# Nanobody substitutions against topoisomerase I damage affected protein 2

The target was topoisomerase I damage affected protein 2 from Triparma.

Target sequence: MPPSSSAPDNSSCYNFPALIDFAESVIQDSIVNTLEGKEYDDKRVSTQTNSINSDISKQLSASCPNFKYLVSTLIVKTSEDKPANIVQSVGGTWTEGCDGVVDLTWESESMSCVVTVIGVLQ

Starting nanobody, numbered sequentially: QVQLVESGGGLVQAGGSLRLSCAASGRTSIIHLTGWFRQAPGKEREFVAAINKIGDSTYYADSVKGRFTISRDNAKNTVYLQMNSLKPEDTAVYYCAASNLYGSSVSRERFYNYWGQGTQVTVSS

Computed backbone of the complex, before any changes:
Amino acid sequence: MPPSSSAPDNSSCYNFPALIDFAESVIQDSIVNTLEGKEYDDKRVSTQTNSINSDISKQLSASCPNFKYLVSTLIVKTSEDKPANIVQSVGGTWTEGCDGVVDLTWESESMSCVVTVIGVLQ
Amino acid sequence: QVQLVESGGGLVQAGGSLRLSCAASGRTSIIHLTGWFRQAPGKEREFVAAINKIGDSTYYADSVKGRFTISRDNAKNTVYLQMNSLKPEDTAVYYCAASNLYGSSVSRERFYNYWGQGTQVTVSS
Repeated sequence: MPPSSSAPDNSSCYNFPALIDFAESVIQDSIVNTLEGKEYDDKRVSTQTNSINSDISKQLSASCPNFKYLVSTLIVKTSEDKPANIVQSVGGTWTEGCDGVVDLTWESESMSCVVTVIGVLQ
Repeated sequence: QVQLVESGGGLVQAGGSLRLSCAASGRTSIIHLTGWFRQAPGKEREFVAAINKIGDSTYYADSVKGRFTISRDNAKNTVYLQMNSLKPEDTAVYYCAASNLYGSSVSRERFYNYWGQGTQVTVSS
């Protein structure tokens, strides 16, 4: 997260909806660093999803440690003839205004990646 | 590789209308979001409007809501920005931009990874 946020880093760390822009940037960077320029490969996807999950949770916990973070990464093989056709829904019972969810979908010619991050204030 | 080419810019009197076009070519199947940004002299580039791949979700900056309409023609791989009731404040270079990402925020410049070279819109009083 760029340090240009005035005092909201502290207040953002108690209100997951206020953290969404930062979290989305962390997700985007992790996907790009792990997947950009690569083709889908059955032998690599398990390591790639684990790396993305670990990278995101580590960065978010370091910046805003007051949340428990659950991170899910889905990679689906695609092609021009078979684009991803994914419907994902996230639900639960949590504290409105404190807890939240953010997701990001990333596409390439050979795969689609959906990352979901749930933040629960501890 | 995705290439974006803007057209339709020009000089118009205040209160007038222009329609910008953004033609996309190359690997367009991975594009989820296409939109417009603008940059006036001495200012940061700002979000104007965006439309998703299907065309059923549109997004607008507050400054253009009600005056600008974004639309797309998927048969032509082209996105349009209809600009009505133009004001001198709308004077800027307008950039078409596209993204292979889809998420919670569509107005952030870093979200878009393909850019056209821009087209000048000048609104005289």

None of these binders was made or assayed, so all structures and binding effects are predictions.

## The CDR1 and CDR3 loops

The first mutant carried Ser29→Tyr in CDR1, where the serine only grazed the target's Glu80. Predicted affinity increased, and this became the parent sequence. The tyrosine lay against target Ser79, Glu80 and Glu109 and hydrogen-bonded to the Glu109 backbone, probably because its length let it reach both loops.

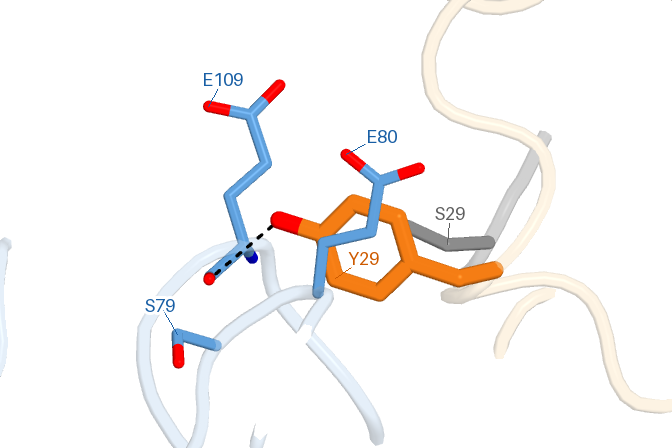
Ser29→Tyr, with the old side chain gray, the new one orange, and target Ser79, Glu80 and Glu109 blue. Each close-up shows one of several predicted models, with close polar atoms joined by dashes; the text counts only contacts that most of the models share.

Tyr29→Ile was paired with Ser105→Asn in CDR3. The tyrosine had spanned those loops, while the serine hydrogen-bonded to Asp21 and Glu24 on a target helix. Computed binding fell sharply. Ile29 reached only target Glu80, Asn105 bonded only to Asp21, and the binder's His32 lost its hydrogen bond to target Glu107. Either substitution could have been responsible.

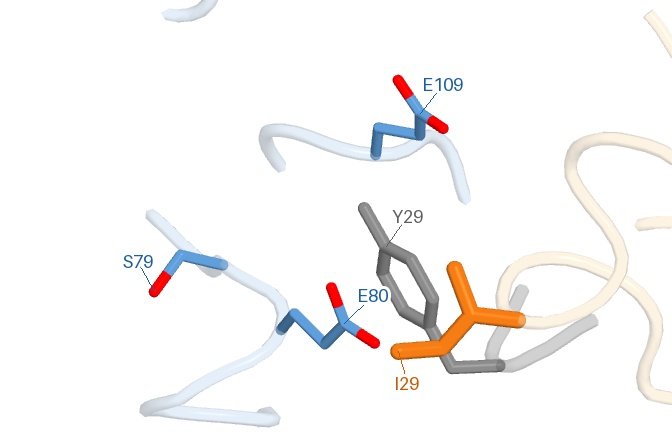
Tyr29→Ile beside target Ser79, Glu80 and Glu109.

Asn100→Ser and Tyr102→Trp altered two CDR3 residues that paired backbone to backbone with a target strand, at Glu107 and Thr105 respectively. Asn100 also rested against Glu107 and made a further bond to its backbone. By the model, this mutant was far less likely to bind. It could not be placed reliably on the target, leaving no contacts to explain the loss.

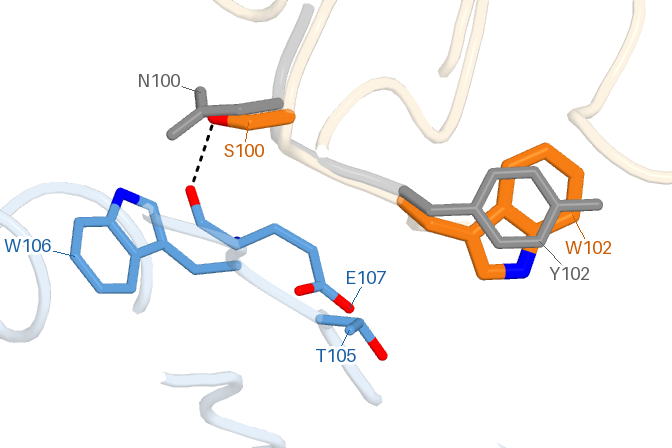
Asn100→Ser and Tyr102→Trp with target Thr105, Trp106 and Glu107.

Ile30→Val and Leu101→Thr shortened two side chains. Ile30 had touched target Ser108, and Leu101 had nestled against target Gln28, Leu104 and Trp106. The mutant underperformed in silico. Val30 contacted target Glu107, Ser108 and Glu109, but Thr101 kept only Leu104. Lost packing at 101 was a plausible cause, though the pair was not separated.

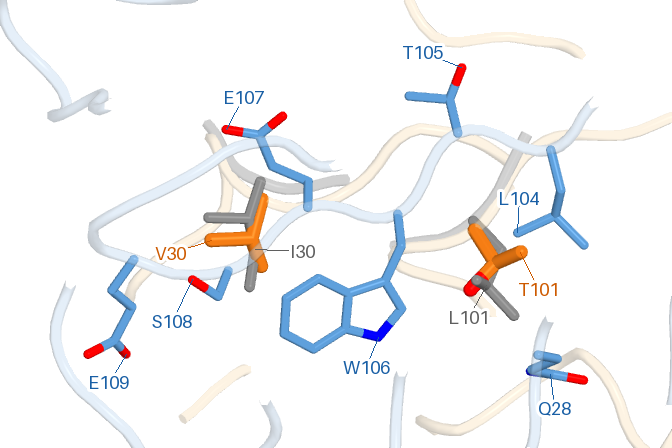
Ile30→Val and Leu101→Thr near target Gln28, Leu104, Trp106 and Ser108.

## The target strand and its neighbors

His32→Leu replaced a CDR1 residue that lay against target Glu107 and hydrogen-bonded to it. Predicted affinity increased greatly, and the mutant became the parent sequence. Leu32 packed across target Thr105 and Glu107, while the binder's Ser104 lost a hydrogen bond to target Glu24. Covering the carbon-rich parts of the strand's side chains was apparently worth more than histidine's polar contact.

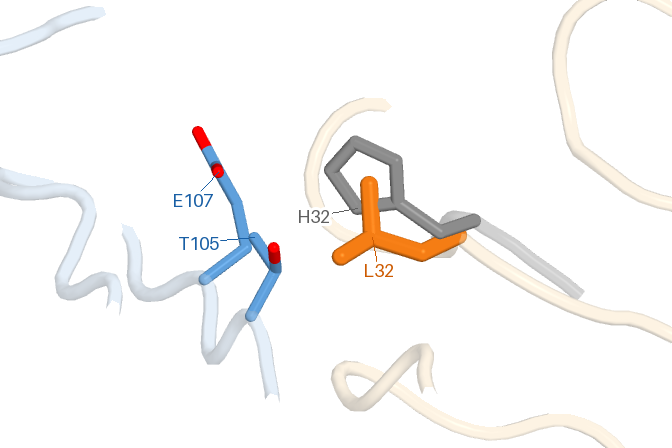
His32→Leu beside target Thr105 and Glu107.

Ser104→Thr changed a CDR3 residue that bonded to target Glu24 through its backbone. Computed binding stayed about level, so the serine was retained. Threonine kept that bond, added another to Glu24 and touched target Ile20, without evident benefit.

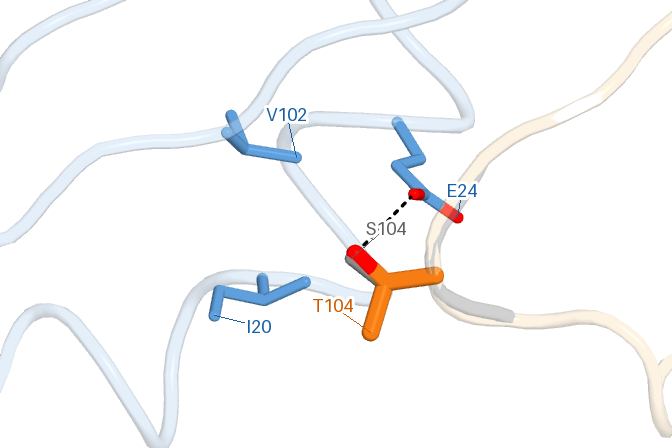
Ser104→Thr near target Ile20 and Glu24.

Tyr29→Ser restored the starting residue, removing the ring that lay against target Ser79, Glu80 and Glu109. Predicted affinity barely moved, and the parent sequence kept tyrosine. The serine merely brushed target Glu80 and Glu107. The ring may have mattered less once Leu32 was present.

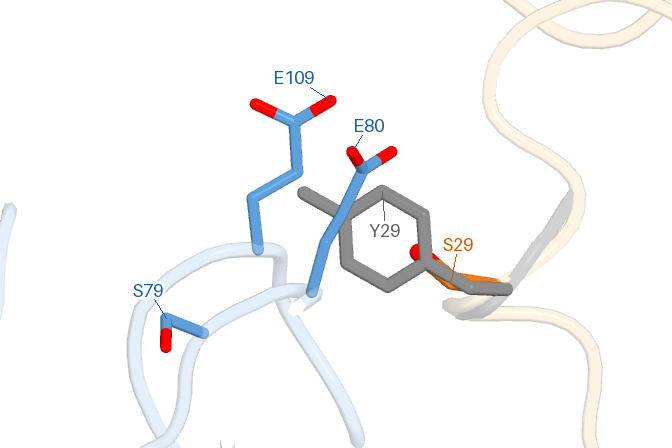
Tyr29→Ser with target Ser79, Glu80 and Glu109.

Leu101→Glu and Tyr102→Lys placed charges at the residue packed against target Gln28, Leu104 and Trp106 and at its neighbor, which paired with the target's Thr105 backbone. The pair was expected to hurt binding. Glu101 hydrogen-bonded to Gln28 and still touched Trp106 but left Leu104, while Lys102 preserved the backbone pairing. Target Glu24 gained a bond from the binder's Ser104 and lost one from Ser105. Burying a carboxylate in a largely nonpolar site may have been costly, although Lys102 could have contributed.

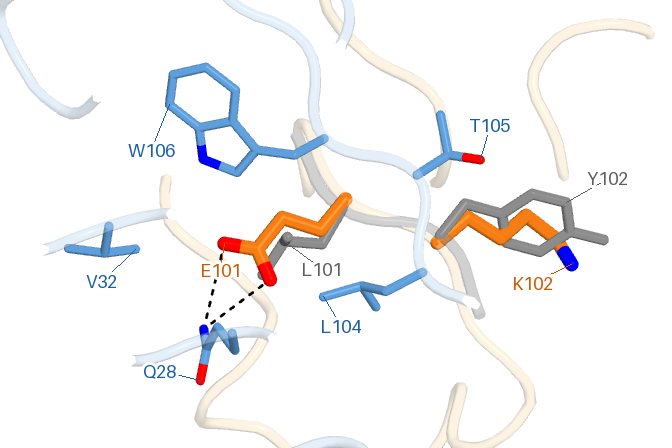
Leu101→Glu and Tyr102→Lys near target Gln28, Leu104, Thr105 and Trp106.

## The target helix

Arg110→Tyr removed a CDR3 arginine that hydrogen-bonded to target Ser25 and Gln28 and formed a salt bridge with Asp29. The mutant performed much like the parent sequence in silico and was not adopted. Tyrosine only skimmed target Pro2 and Gln28. Nearby, the binder's Ser104 gained a bond to target Glu24, and Ser105 lost one to Asp21. The arginine's contacts seemed dispensable, perhaps because water competed for them.

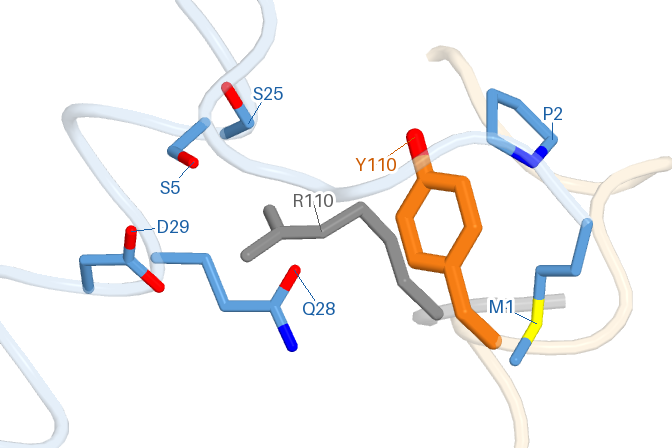
Arg110→Tyr near target Pro2, Ser25, Gln28 and Asp29.

Ser104→Arg put a positive charge on the residue whose backbone bonded to target Glu24. By the model, binding was about as likely as before, and serine stayed. Arginine kept the backbone bond and leaned on target Ile20, but formed no salt bridge with the nearby acid.

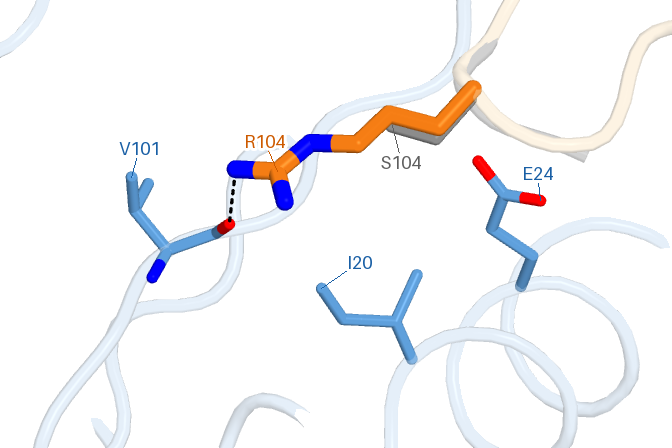
Ser104→Arg beside target Ile20 and Glu24.

## CDR1 and the target loops

Tyr29→Phe and Leu32→Tyr altered the ring against target Ser79, Glu80 and Glu109 and the leucine over target Thr105 and Glu107. Computed binding went down steeply. Phe29 kept the same neighbors, whereas Tyr32 found no stable contact, and the binder's Ser104 gained a bond to target Glu24. Since position 29 had tolerated even serine, a poor fit of the bulky ring at 32 was the likelier cause.

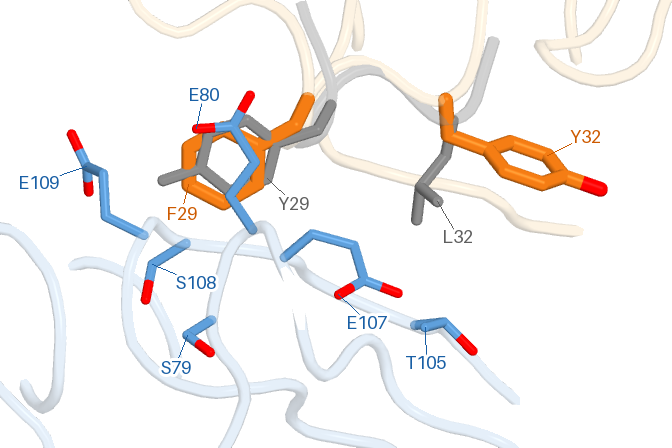
Tyr29→Phe and Leu32→Tyr with target Glu80, Thr105, Glu107 and Glu109.

Tyr29→Ser returned alongside Tyr102→Thr, removing both the ring against the target loops and the ring at the position paired with target Thr105. Predicted affinity decreased. Ser29 hydrogen-bonded to target Glu80, and Thr102 maintained the backbone pairing. Tyr29→Ser alone had been neutral in this parent sequence, which implicated Thr102, though its contacts did not show why.

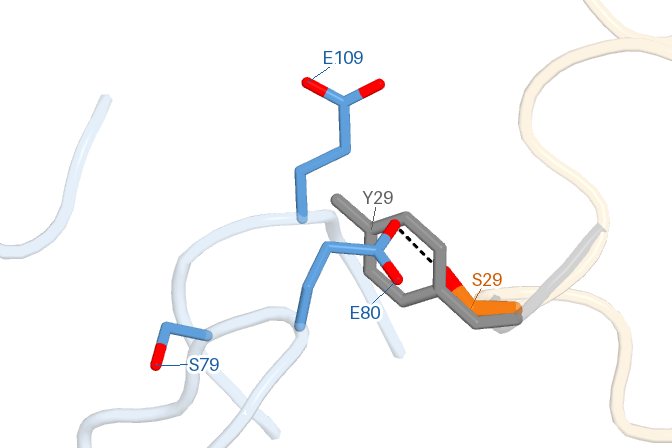
Tyr29→Ser near target Ser79, Glu80 and Glu109.

## CDR3 between helix and strand

Ser104→Lys again varied the residue whose backbone bonded to target Glu24. Computed binding was essentially unchanged, and the parent sequence stood. Like threonine and arginine, lysine touched target Ile20 and preserved the backbone bond, suggesting that side-chain identity counted for little here.

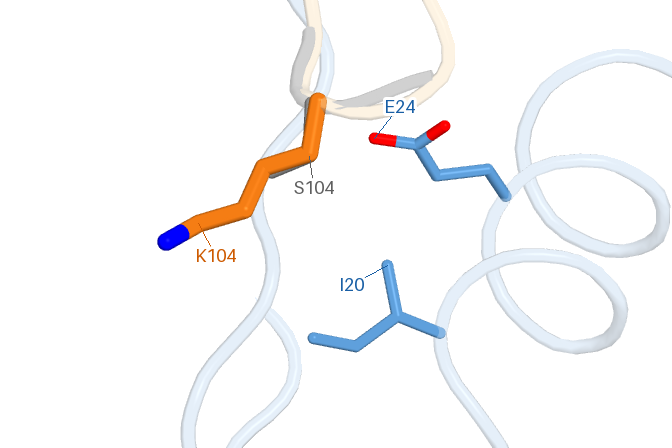
Ser104→Lys beside target Ile20 and Glu24.

Leu101→His, on its own, replaced the leucine against target Gln28, Leu104 and Trp106. This mutant was less likely to bind, by the model. Histidine retained all three neighbors and hydrogen-bonded to Gln28, and the binder's Phe111 came to touch target Ser25. The site probably preferred a nonpolar side chain, with the new bond failing to repay the cost of burying a polar ring.

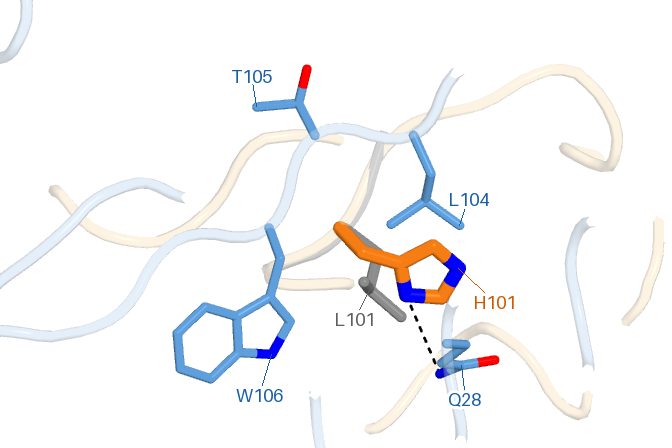
Leu101→His among target Gln28, Leu104 and Trp106.

Arg110→Lys kept the positive charge at the position that engaged target Ser25, Gln28 and Asp29. Predicted affinity held steady, and arginine remained. Lysine lost the salt bridge and hydrogen bonds, making only glancing contact with target Ser4 and Gln28. As with tyrosine, those interactions appeared to contribute little.

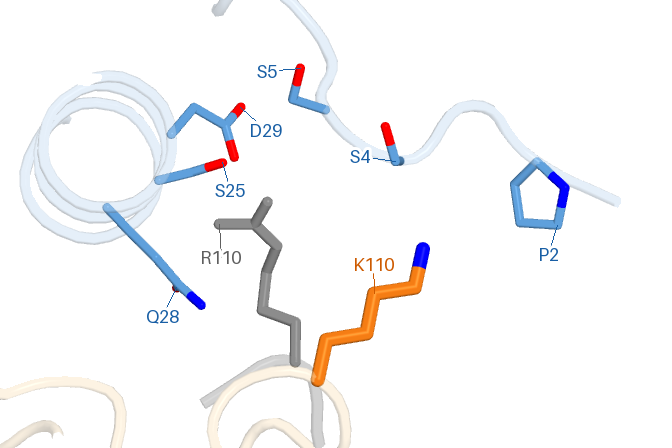
Arg110→Lys near target Ser4, Ser25, Gln28 and Asp29.

## The acidic rim and the strand

Arg27→Ser in CDR1 came with Asn113→Lys in CDR3. Arg27 had packed against target Glu109 and formed a salt bridge with it, while Asn113 had no lasting contact. The mutant outperformed the parent sequence in silico and replaced it. Ser27 still touched Glu109, now through a hydrogen bond, and Lys113 formed a salt bridge with target Glu36. The binder's Ser104 also regained its extra bond to target Glu24. Reaching a new acid while holding the old one may explain the gain, but neither substitution was tried alone.

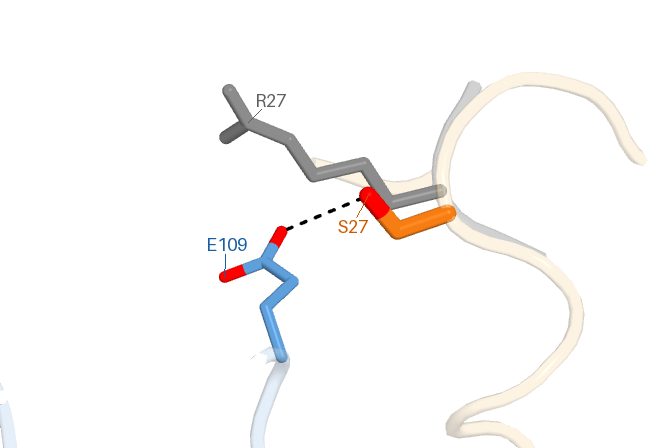
Arg27→Ser beside target Glu109.

Ser27→Ile and Leu32→His replaced the serine bonded to target Glu109 and the leucine across target Thr105 and Glu107. Computed binding went down. Ile27 touched Glu109 without a hydrogen bond, and the binder's Ile30 lost contact with that residue. His32 bonded to Glu107 again but left Thr105. This agreed with the earlier preference for leucine at 32, although Ile27 may have shared the blame.

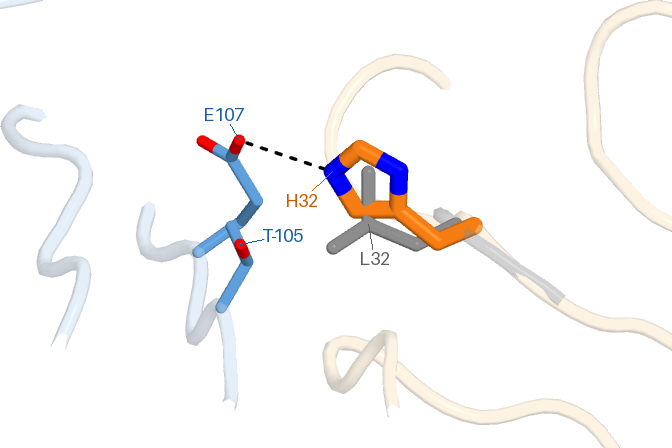
Leu32→His beside target Thr105 and Glu107.

Leu101→Pro changed the residue against target Gln28, Leu104 and Trp106, between the two that paired with the strand. It was expected to hurt binding badly. Proline kept Gln28 and Leu104 but lost Trp106, which the binder's Leu32 and Asn100 now touched. Asn100 lost its backbone pairing with target Glu107, and the binder's Ile30 slipped off target Glu109. Proline's rigid ring probably distorted the backbone needed for strand pairing.

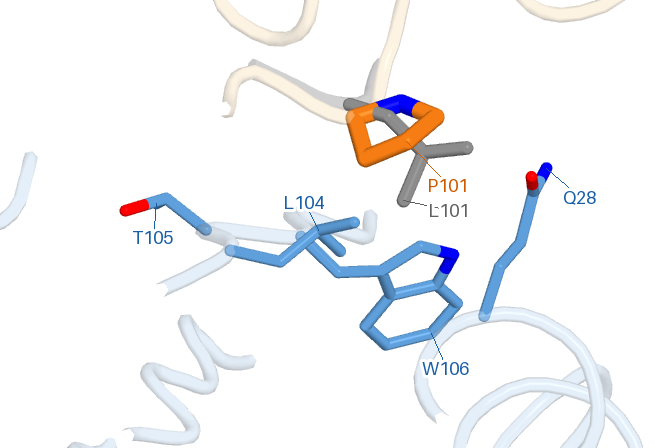
Leu101→Pro near target Gln28, Leu104, Thr105 and Trp106.

## What the predictions favor

The best design carried Arg27→Ser, Ser29→Tyr, His32→Leu and Asn113→Lys. It far outperformed the starting nanobody in silico, with a confidently modelled interface.

Final sequence: QVQLVESGGGLVQAGGSLRLSCAASGSTYIILLTGWFRQAPGKEREFVAAINKIGDSTYYADSVKGRFTISRDNAKNTVYLQMNSLKPEDTAVYYCAASNLYGSSVSRERFYKYWGQGTQVTVSS

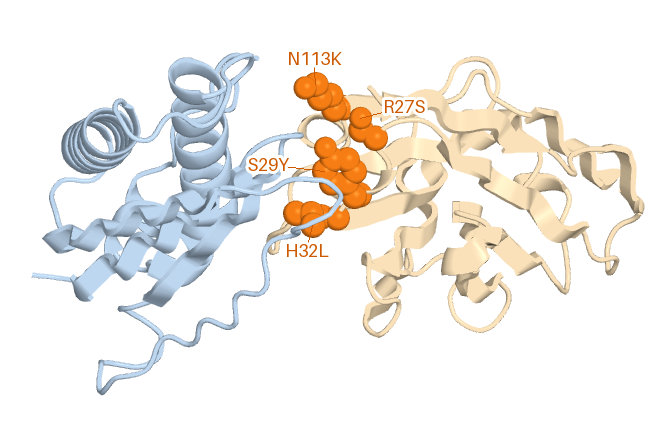
The final complex, with the target pale blue, the binder pale orange and the substituted side chains as orange spheres.

The predictions favored a binder that held the target strand from Leu104 to Glu107 through backbone pairing and nonpolar packing. Leucine suited binder position 32, over target Thr105 and Glu107, and position 101, against target Gln28, Leu104 and Trp106. Binder Asn100 and Tyr102 supplied the backbone pairing. Every mutant that changed either fared worse in the model, though always with a second substitution present.

Around that core, the model favored Ser27 and Lys113 together, meeting target Glu109 and Glu36. Tyrosine at 29 was predicted to help before Leu32 arrived but was dispensable afterwards. Binder Ser105 bonded to target Asp21 and Glu24, though its importance was never isolated. Positions 104 and 110 tolerated every replacement tried.

The predictions argued against polar or charged residues at 101, proline within the pairing segment, and histidine or probably tyrosine at 32. They also discouraged giving up leucine packing for a hydrogen bond, or assuming that a positive charge would help simply because the target surface was acidic.